# Mutations in a minibinder designed against a STAS/SEC14 domain-containing protein

The target was a STAS/SEC14 domain-containing protein from Chloroflexota.

Target sequence: MVIRPLEIQNAYATYDETTRIVHVTYRGSLDSEVSSAVYEWLNRLIEMVGAEAIFGQIWDFRNVDQFMPDNLQDARKNSRIMNLKQNTGRFPVAMIVKDYYQEEILRGPMKNVPENTRKAIVHSTKDGLAFLQRWHIDNAPESE

Starting binder sequence: NVDIKLYKKYLSMTKELLKDEDNVDDEEMKLIEEKIKKLVEKYGEKIDDKKFLKILQNILSFF

This is the structural model for those sequences.
């Protein structure tokens, strides 16, 4: 029933059945092969449990040393395709960064979509979890 | 008819949101257009502009 964690050299992804939170951790060089593996795992998880079983996602970028340019482009496309094919609007996403360099890299994909309250960039796991909780308080599922 | 007018309205709203995106290619735009068509066919007048915009913003968000 529980999907196995994804464990590869530059990524770790789990689904915590108790909290219903997806945890993704990247490290080292983040390239298209690493991000594609994570998106494939995530799509399979959503197919198995349904989007409504996911409380939210925490994506930890703090140990990424290098964001490969083609990866950011491919990750944005993979995300849009996942959102087109899955009901991902049912849960929030928090991205944990260590510094303003990482924040600026990730903020680029987010700045052109006004009124998007589903995603946040934060600087700690605690702040990420708080954002997930706050989002559910603010976005009761009656209108979707 | 109503479905075509509603589709064109929502396609125009989508293109306005995408005007500053630098990596949406023709293949992705075709997928987006098909999604809008399916939403219009499924919901018709039951979906309003605010709810459509929320669905669209989720699709276009990173994650």
């Amino acid at each position: 029933m529980v999907i196995r964690p994804l464990e590869i050299q530059n990524a770790y992804a789990t689904y915590d059945e108790t909290t219903r939170i997806v945890h993704v951790t990247y490290r080292g060089s983040l390239d298209s092969e690493v991000s594609s593996a994570v998106y494939e795992w995530l799509n399979r998880l959503i197919e198995m449990v349904g989007a409504e079983a996911i409380f939210g996602q925490i994506w930890d970028f703090r140990n990424v040393d290098q964001f490969m340019p083609d990866n950011l482009q491919d990750a944005r496309k993979n995300s849009r395709i996942m959102n087109l094919k899955q009901n991902t609007g049912r849960f929030p996403v928090a991205m944990i960064v260590k510094d303003y360099y990482q924040e600026e890299i990730l903020r680029g994909p987010m700045k052109n979509v006004p009124e998007n309250t589903r995603k946040a960039i934060v600087h700690s796991t605690k702040d990420g979890l708080a954002f997930l909780q706050r989002w559910h308080i603010d976005n009761a599922p009656e209108s979707e | 008819n109503v479905d075509i007018k509603l589709y064109k309205k929502y396609l125009s709203m989508t293109k306005e949101l995408l005007k500053d995106e630098d990596n949406v290619d023709d293949e992705e735009m075709k997928l987006i257009e098909e999604k809008i068509k399916k939403l219009v066919e499924k919901y018709g007048e039951k979906i309003d502009d605010k709810k459509f915009l929320k669905i669209l913003q989720n699709i276009l968000s990173f994650f």

All structures and mutational effects were computed, and none was measured experimentally.

## N23D

With N23D applied, binding was predicted to persist essentially unchanged. Binder Asn23, in a loop, had hydrogen-bonded to target Arg80. Aspartate formed a salt bridge there instead and rested against target Gln73, apparently an even exchange. The starting design remained the parent sequence.

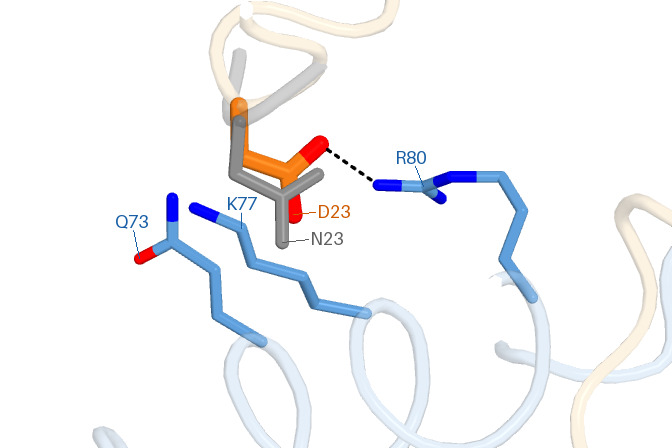
N23D with the old binder laid onto the new pose, showing the old side chain in gray, the new in orange and target Gln73, Lys77 and Arg80 in blue. Each close-up shows one of several predicted models, with close polar atoms joined by dashes; the text goes by what most predictions agree on, which may be fewer bonds.

## E28Q+Q57R

The change E28Q+Q57R left the binder's predicted hold neither tighter nor looser. In helix 2, Gln28 replaced a salt bridge to target Arg80 with a hydrogen bond and added packing against target Ile81. In helix 3, Arg57 lost glutamine's hydrogen bond to the target Pro114 backbone and only grazed the surface. Neither mutation was kept.

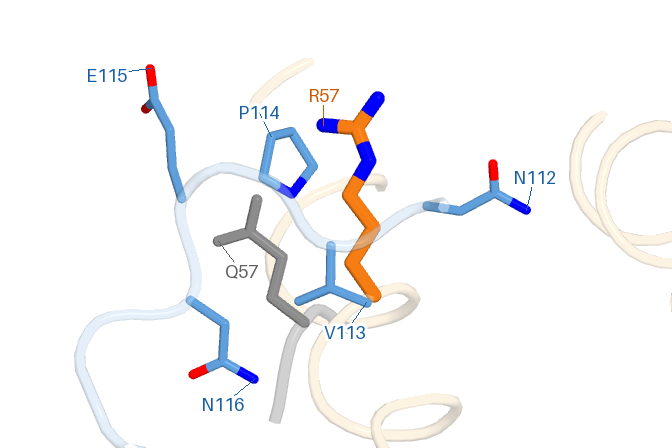
Q57R beside target Asn112, Val113, Pro114 and Glu115.

## L17F

The L17F variant seemed, as modelled, to bind about as strongly as the parent sequence, which was retained. In binder helix 1, phenylalanine preserved leucine's contact with target Pro114 and also reached Val113. Small losses elsewhere may have offset this added hydrophobic contact.

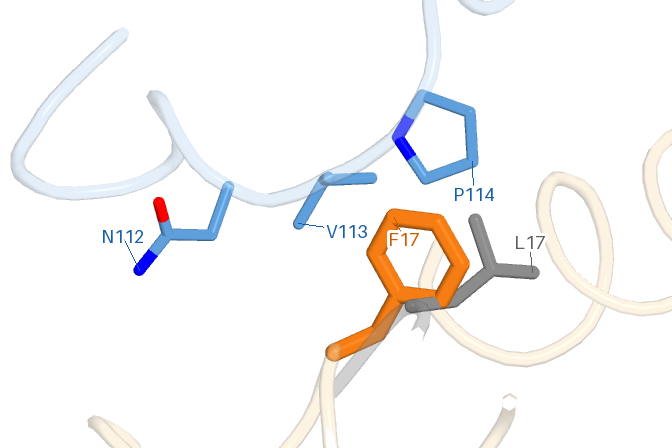
L17F beside target Asn112, Val113 and Pro114.

## N23D+F62W

When N23D+F62W was applied, predicted binding stayed much the same. Binder Asp23 again paired with target Arg80. In the binder's tail, Trp62 stayed against target Arg76, traded Ala75, Ser79 and Pro109 for Leu72 and Leu106, and made a backbone hydrogen bond to Lys119. The larger ring offered no evident advantage, and the pair was dropped.

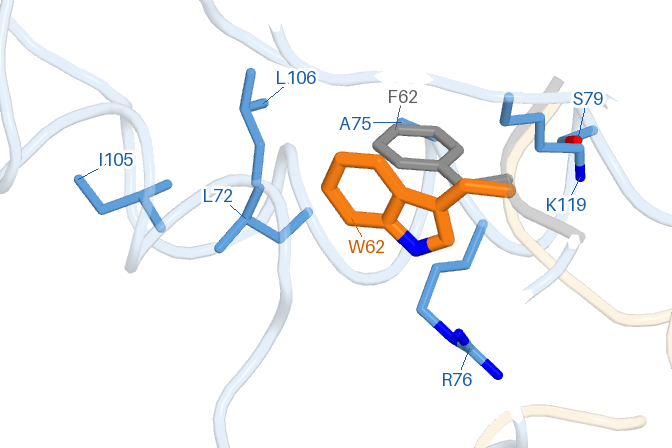
F62W among target Leu72, Arg76, Leu106 and Lys119.

## E28R

The change E28R loosened the predicted hold and was discarded. Binder Glu28 had packed against target Lys77 and formed a salt bridge with Arg80. The variant could not be placed reliably, but repulsion between the new arginine and these basic residues was a plausible cause.

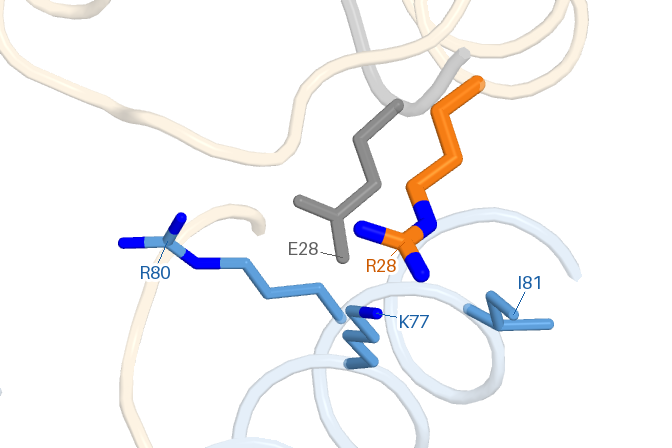
E28R near target Lys77, Arg80 and Ile81.

## N23W+L31Y

The N23W+L31Y variant was predicted to bind less strongly than the parent sequence and was set aside. Binder Asn23 had hydrogen-bonded to target Arg80, while Leu31 in helix 2 had lain against target Leu84. Either aromatic replacement might have been too bulky, although no dependable binding geometry emerged to show this.

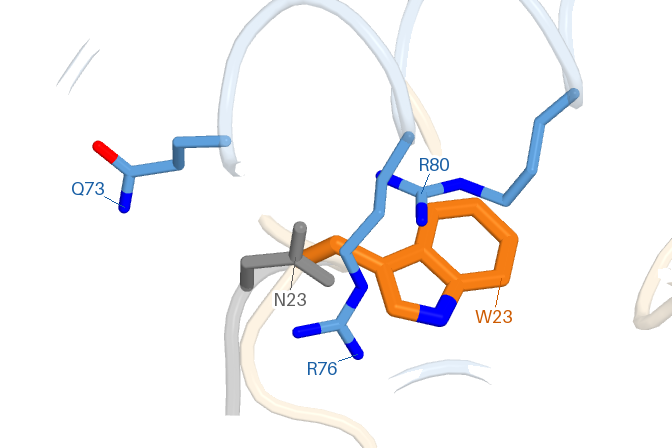
N23W laid onto the earlier design's pose, with target Gln73, Arg76 and Arg80.

## V2L+N23G

With V2L+N23G, binding was expected to remain about the same. Binder position 2 made no stable target contact before or after. Gly23 preserved the backbone hydrogen bond to target Arg80, and binder Val24 gained contact with that arginine, perhaps compensating for the missing side chain. The parent sequence was retained.

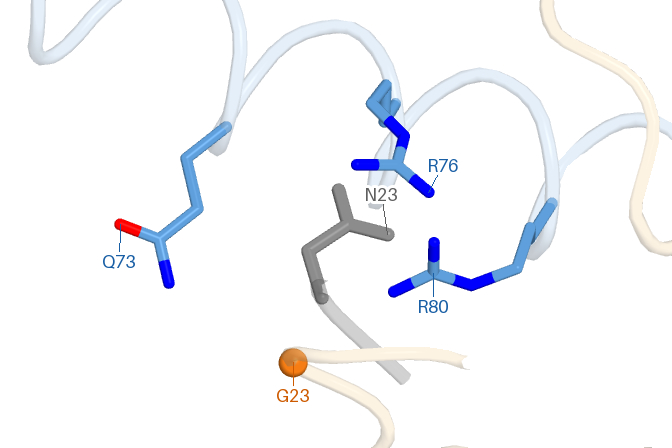
N23G near target Gln73, Arg76 and Arg80.

## I32T+K54V

The change I32T+K54V tightened the predicted hold, and this variant became the parent sequence. In helix 2, Thr32 only brushed target Leu84, where isoleucine had packed. In helix 3, position 54 exchanged a marginal contact with target Asn139 for one with Pro114. These contacts did not explain the gain, which may have been indirect: binder Glu21, Asn23 and Glu28 gained packing against target Arg80, Lys77 and Ile81, respectively, although helix 3 lost some contacts.

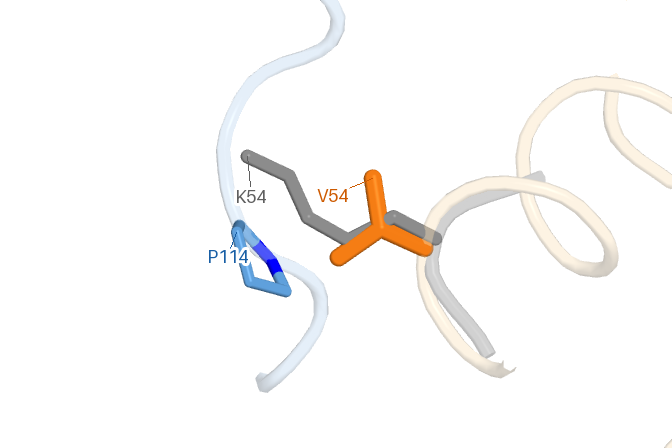
K54V beside target Pro114, with the old binder laid onto the new pose.

## D22P

The D22P variant appeared in the calculation to bind less strongly than its parent sequence and was rejected. This binder loop position hardly met the target in either form, but neighbouring Asn23 lost hydrogen bonds to target Gln73 and Arg80 and packing against Lys77. Proline's restricted backbone may have distorted the loop.

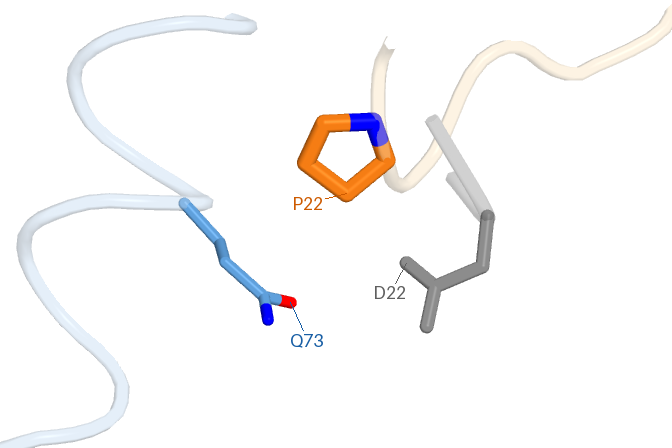
D22P beside target Gln73.

## N58D

When N58D was applied, binding was predicted to strengthen, and the mutation was carried forward. In the parent sequence, Asn58 of helix 3 had hydrogen-bonded to target Asn116. Aspartate retained a backbone hydrogen bond to target Lys119 and formed salt bridges with both Arg118 and Lys119. A negative charge of nearly unchanged size probably suited this basic patch.

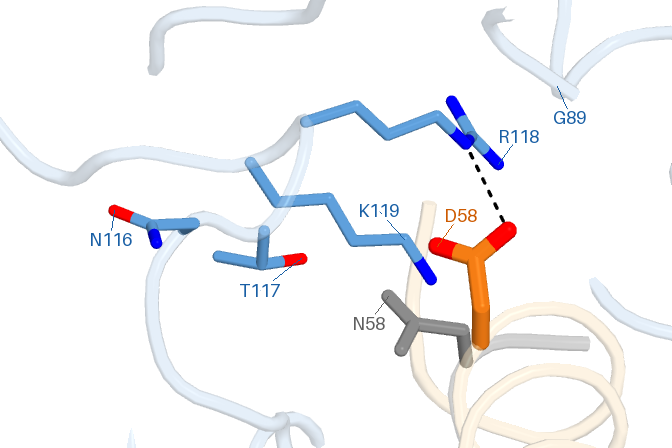
N58D beside target Asn116, Arg118 and Lys119.

## E21K

The change E21K gave a looser computed hold and was not adopted. Glu21 in the binder loop had formed salt bridges with target Arg76 and Arg80, whereas lysine found no lasting partner, consistent with charge repulsion. Binder Asn23 also lost hydrogen bonds to the target.

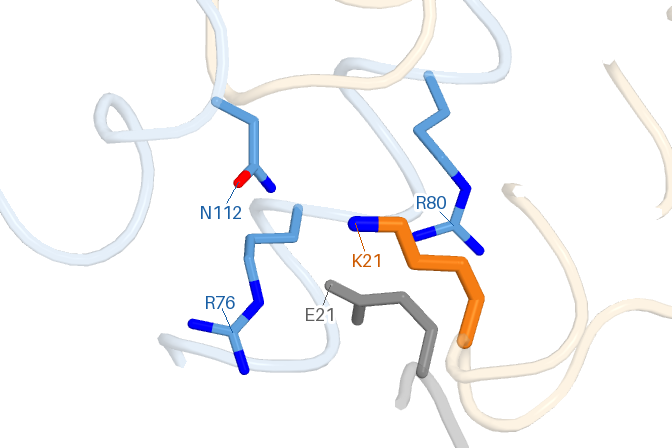
E21K near target Arg76, Arg80 and Asn112.

## T32Y+I59S

The T32Y+I59S variant was predicted to bind far less strongly than the parent sequence and was discarded. Binder Tyr32 gained packing against target Leu84. Ser59 in helix 3 kept the backbone hydrogen bond to target Asn83 but lost isoleucine's packing against Asn83 and Leu84. Losing that nonpolar support was a likely cause, although neither mutation was tested alone.

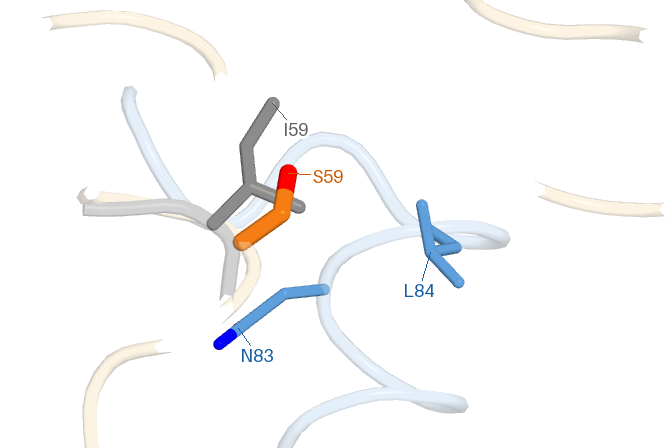
I59S beside target Asn83 and Leu84.

## L56I+F62G

With L56I+F62G, binding was expected to strengthen, and both mutations entered the parent sequence. Position 56 in binder helix 3 had no persistent target contact in either form. Gly62 gave up the ring's contacts with target Ala75, Arg76 and Pro109, keeping only the backbone hydrogen bond to Lys119. The contacts did not account for the improvement; a more flexible tail or altered packing within the binder might have contributed.

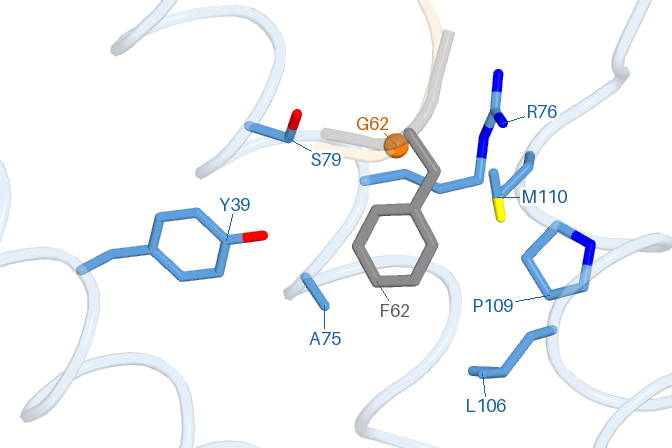
F62G among target Ala75, Arg76, Ser79 and Pro109.

## E28D+S61V

The change E28D+S61V made the predicted hold much looser and was rejected. The shorter binder Asp28 kept salt bridges to target Lys77 and Arg80 but no longer packed against Arg80 or Ile81. In the tail, Val61 gained nonpolar contacts but lost serine's hydrogen bonds to target Ser79 and Lys119. Either loss could have mattered, as could the hydrogen bonds lost by binder Asn23.

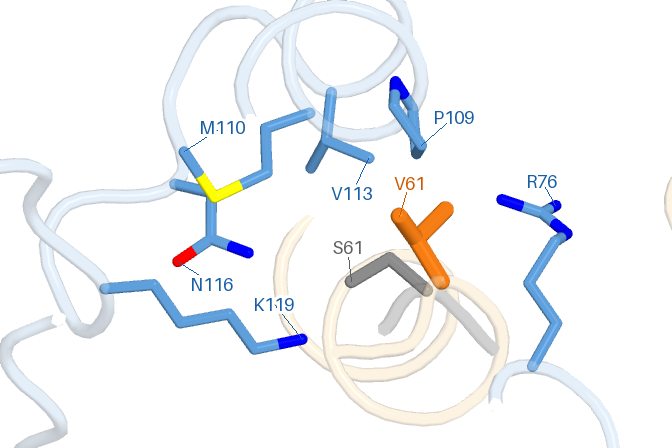
S61V among target Pro109, Met110, Val113 and Lys119.

## V24A+G62K

The V24A+G62K variant seemed, as modelled, to bind far less strongly than the parent sequence and was dropped. Binder loop position 24 remained peripheral. Lys62 brought a positive charge close to target Arg76, and binder Glu21 lost its salt bridges to target Arg76 and Arg80. This suggested electrostatic disruption, without excluding a contribution from V24A.

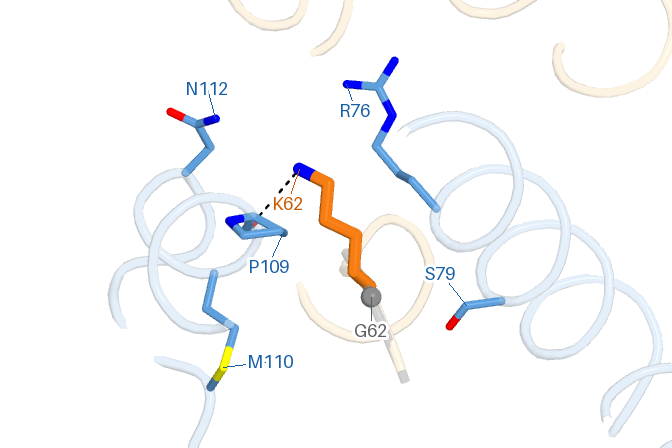
G62K near target Arg76, Ser79 and Pro109.

## L60I

When L60I was applied, predicted binding was essentially unchanged, and the parent sequence stood. Both isomers lay against target Arg80 from the end of binder helix 3, suggesting that branching mattered little here, although binder Phe63 lost contact with target Lys119.

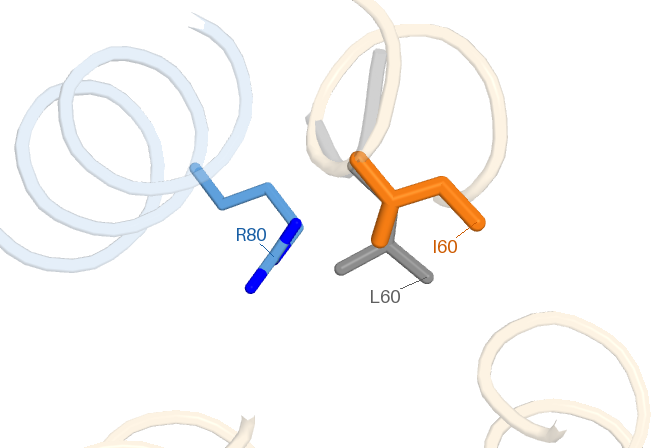
L60I beside target Arg80.

## L60Y+F63N

The change L60Y+F63N greatly loosened the computed hold and was not kept. Binder Tyr60 still rested on target Arg80. The terminal Phe63 had nestled against target Trp59, Phe61, Val93, Met95 and Lys119, but asparagine packed only against Met95 and lost a backbone hydrogen bond to Arg118. A small polar side chain probably filled this largely hydrophobic site poorly, though its effect was not isolated.

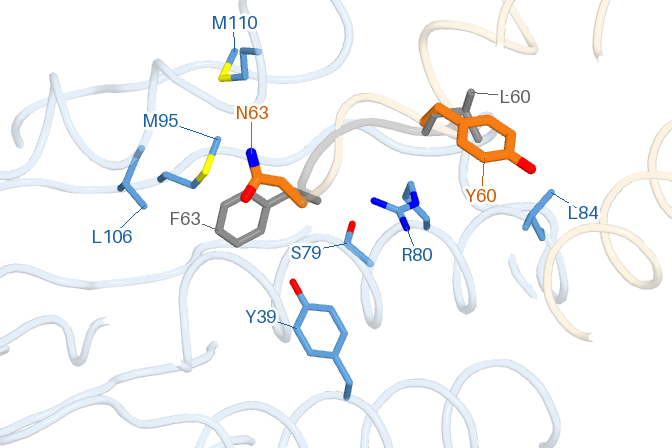
L60Y+F63N among target Tyr39, Ser79, Arg80 and Met95.

## Final design and preferences of the target

The best design carried I32T+K54V+L56I+N58D+F62G and was predicted to bind far more strongly than the starting design.

Final binder sequence: NVDIKLYKKYLSMTKELLKDEDNVDDEEMKLTEEKIKKLVEKYGEKIDDKKFLVIIQDILSGF

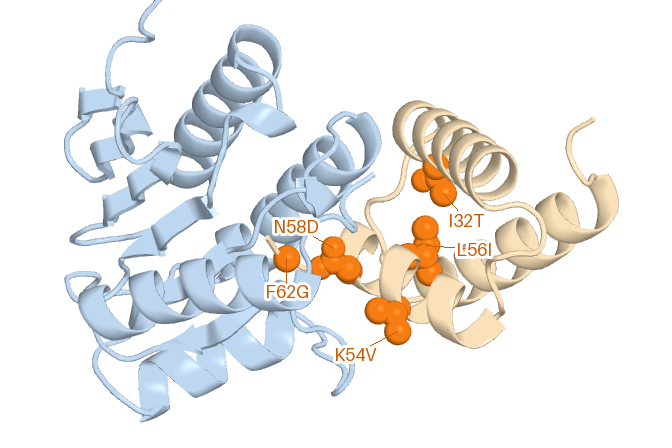
The final complex, with the target in pale blue, the binder in pale orange and side chains differing from the start as orange spheres.

The predictions favored acidic side chains facing two basic regions: binder Glu21, Asp25 and Glu28 opposite target Arg76, Lys77 and Arg80, and binder Asp58 opposite target Arg118 and Lys119. They also favored hydrophobic anchoring, with binder Phe63 against target Trp59, Phe61, Val93 and Met95, and binder Leu31 and Ile59 against target Leu84. The preferred binder tail had a hydrogen-bonding Ser61 and needed no side chain at position 62. Support for these anchor and tail preferences came only from contacts and paired mutations.

The predictions argued against positive charge at binder positions 21 and 28, and against proline at 22. Less certainly, because the mutations came in pairs, they disfavored lysine at 62, small polar residues at 59 and 63, aromatics at 23 and 31 together, and a shortened acid at 28 combined with valine at 61.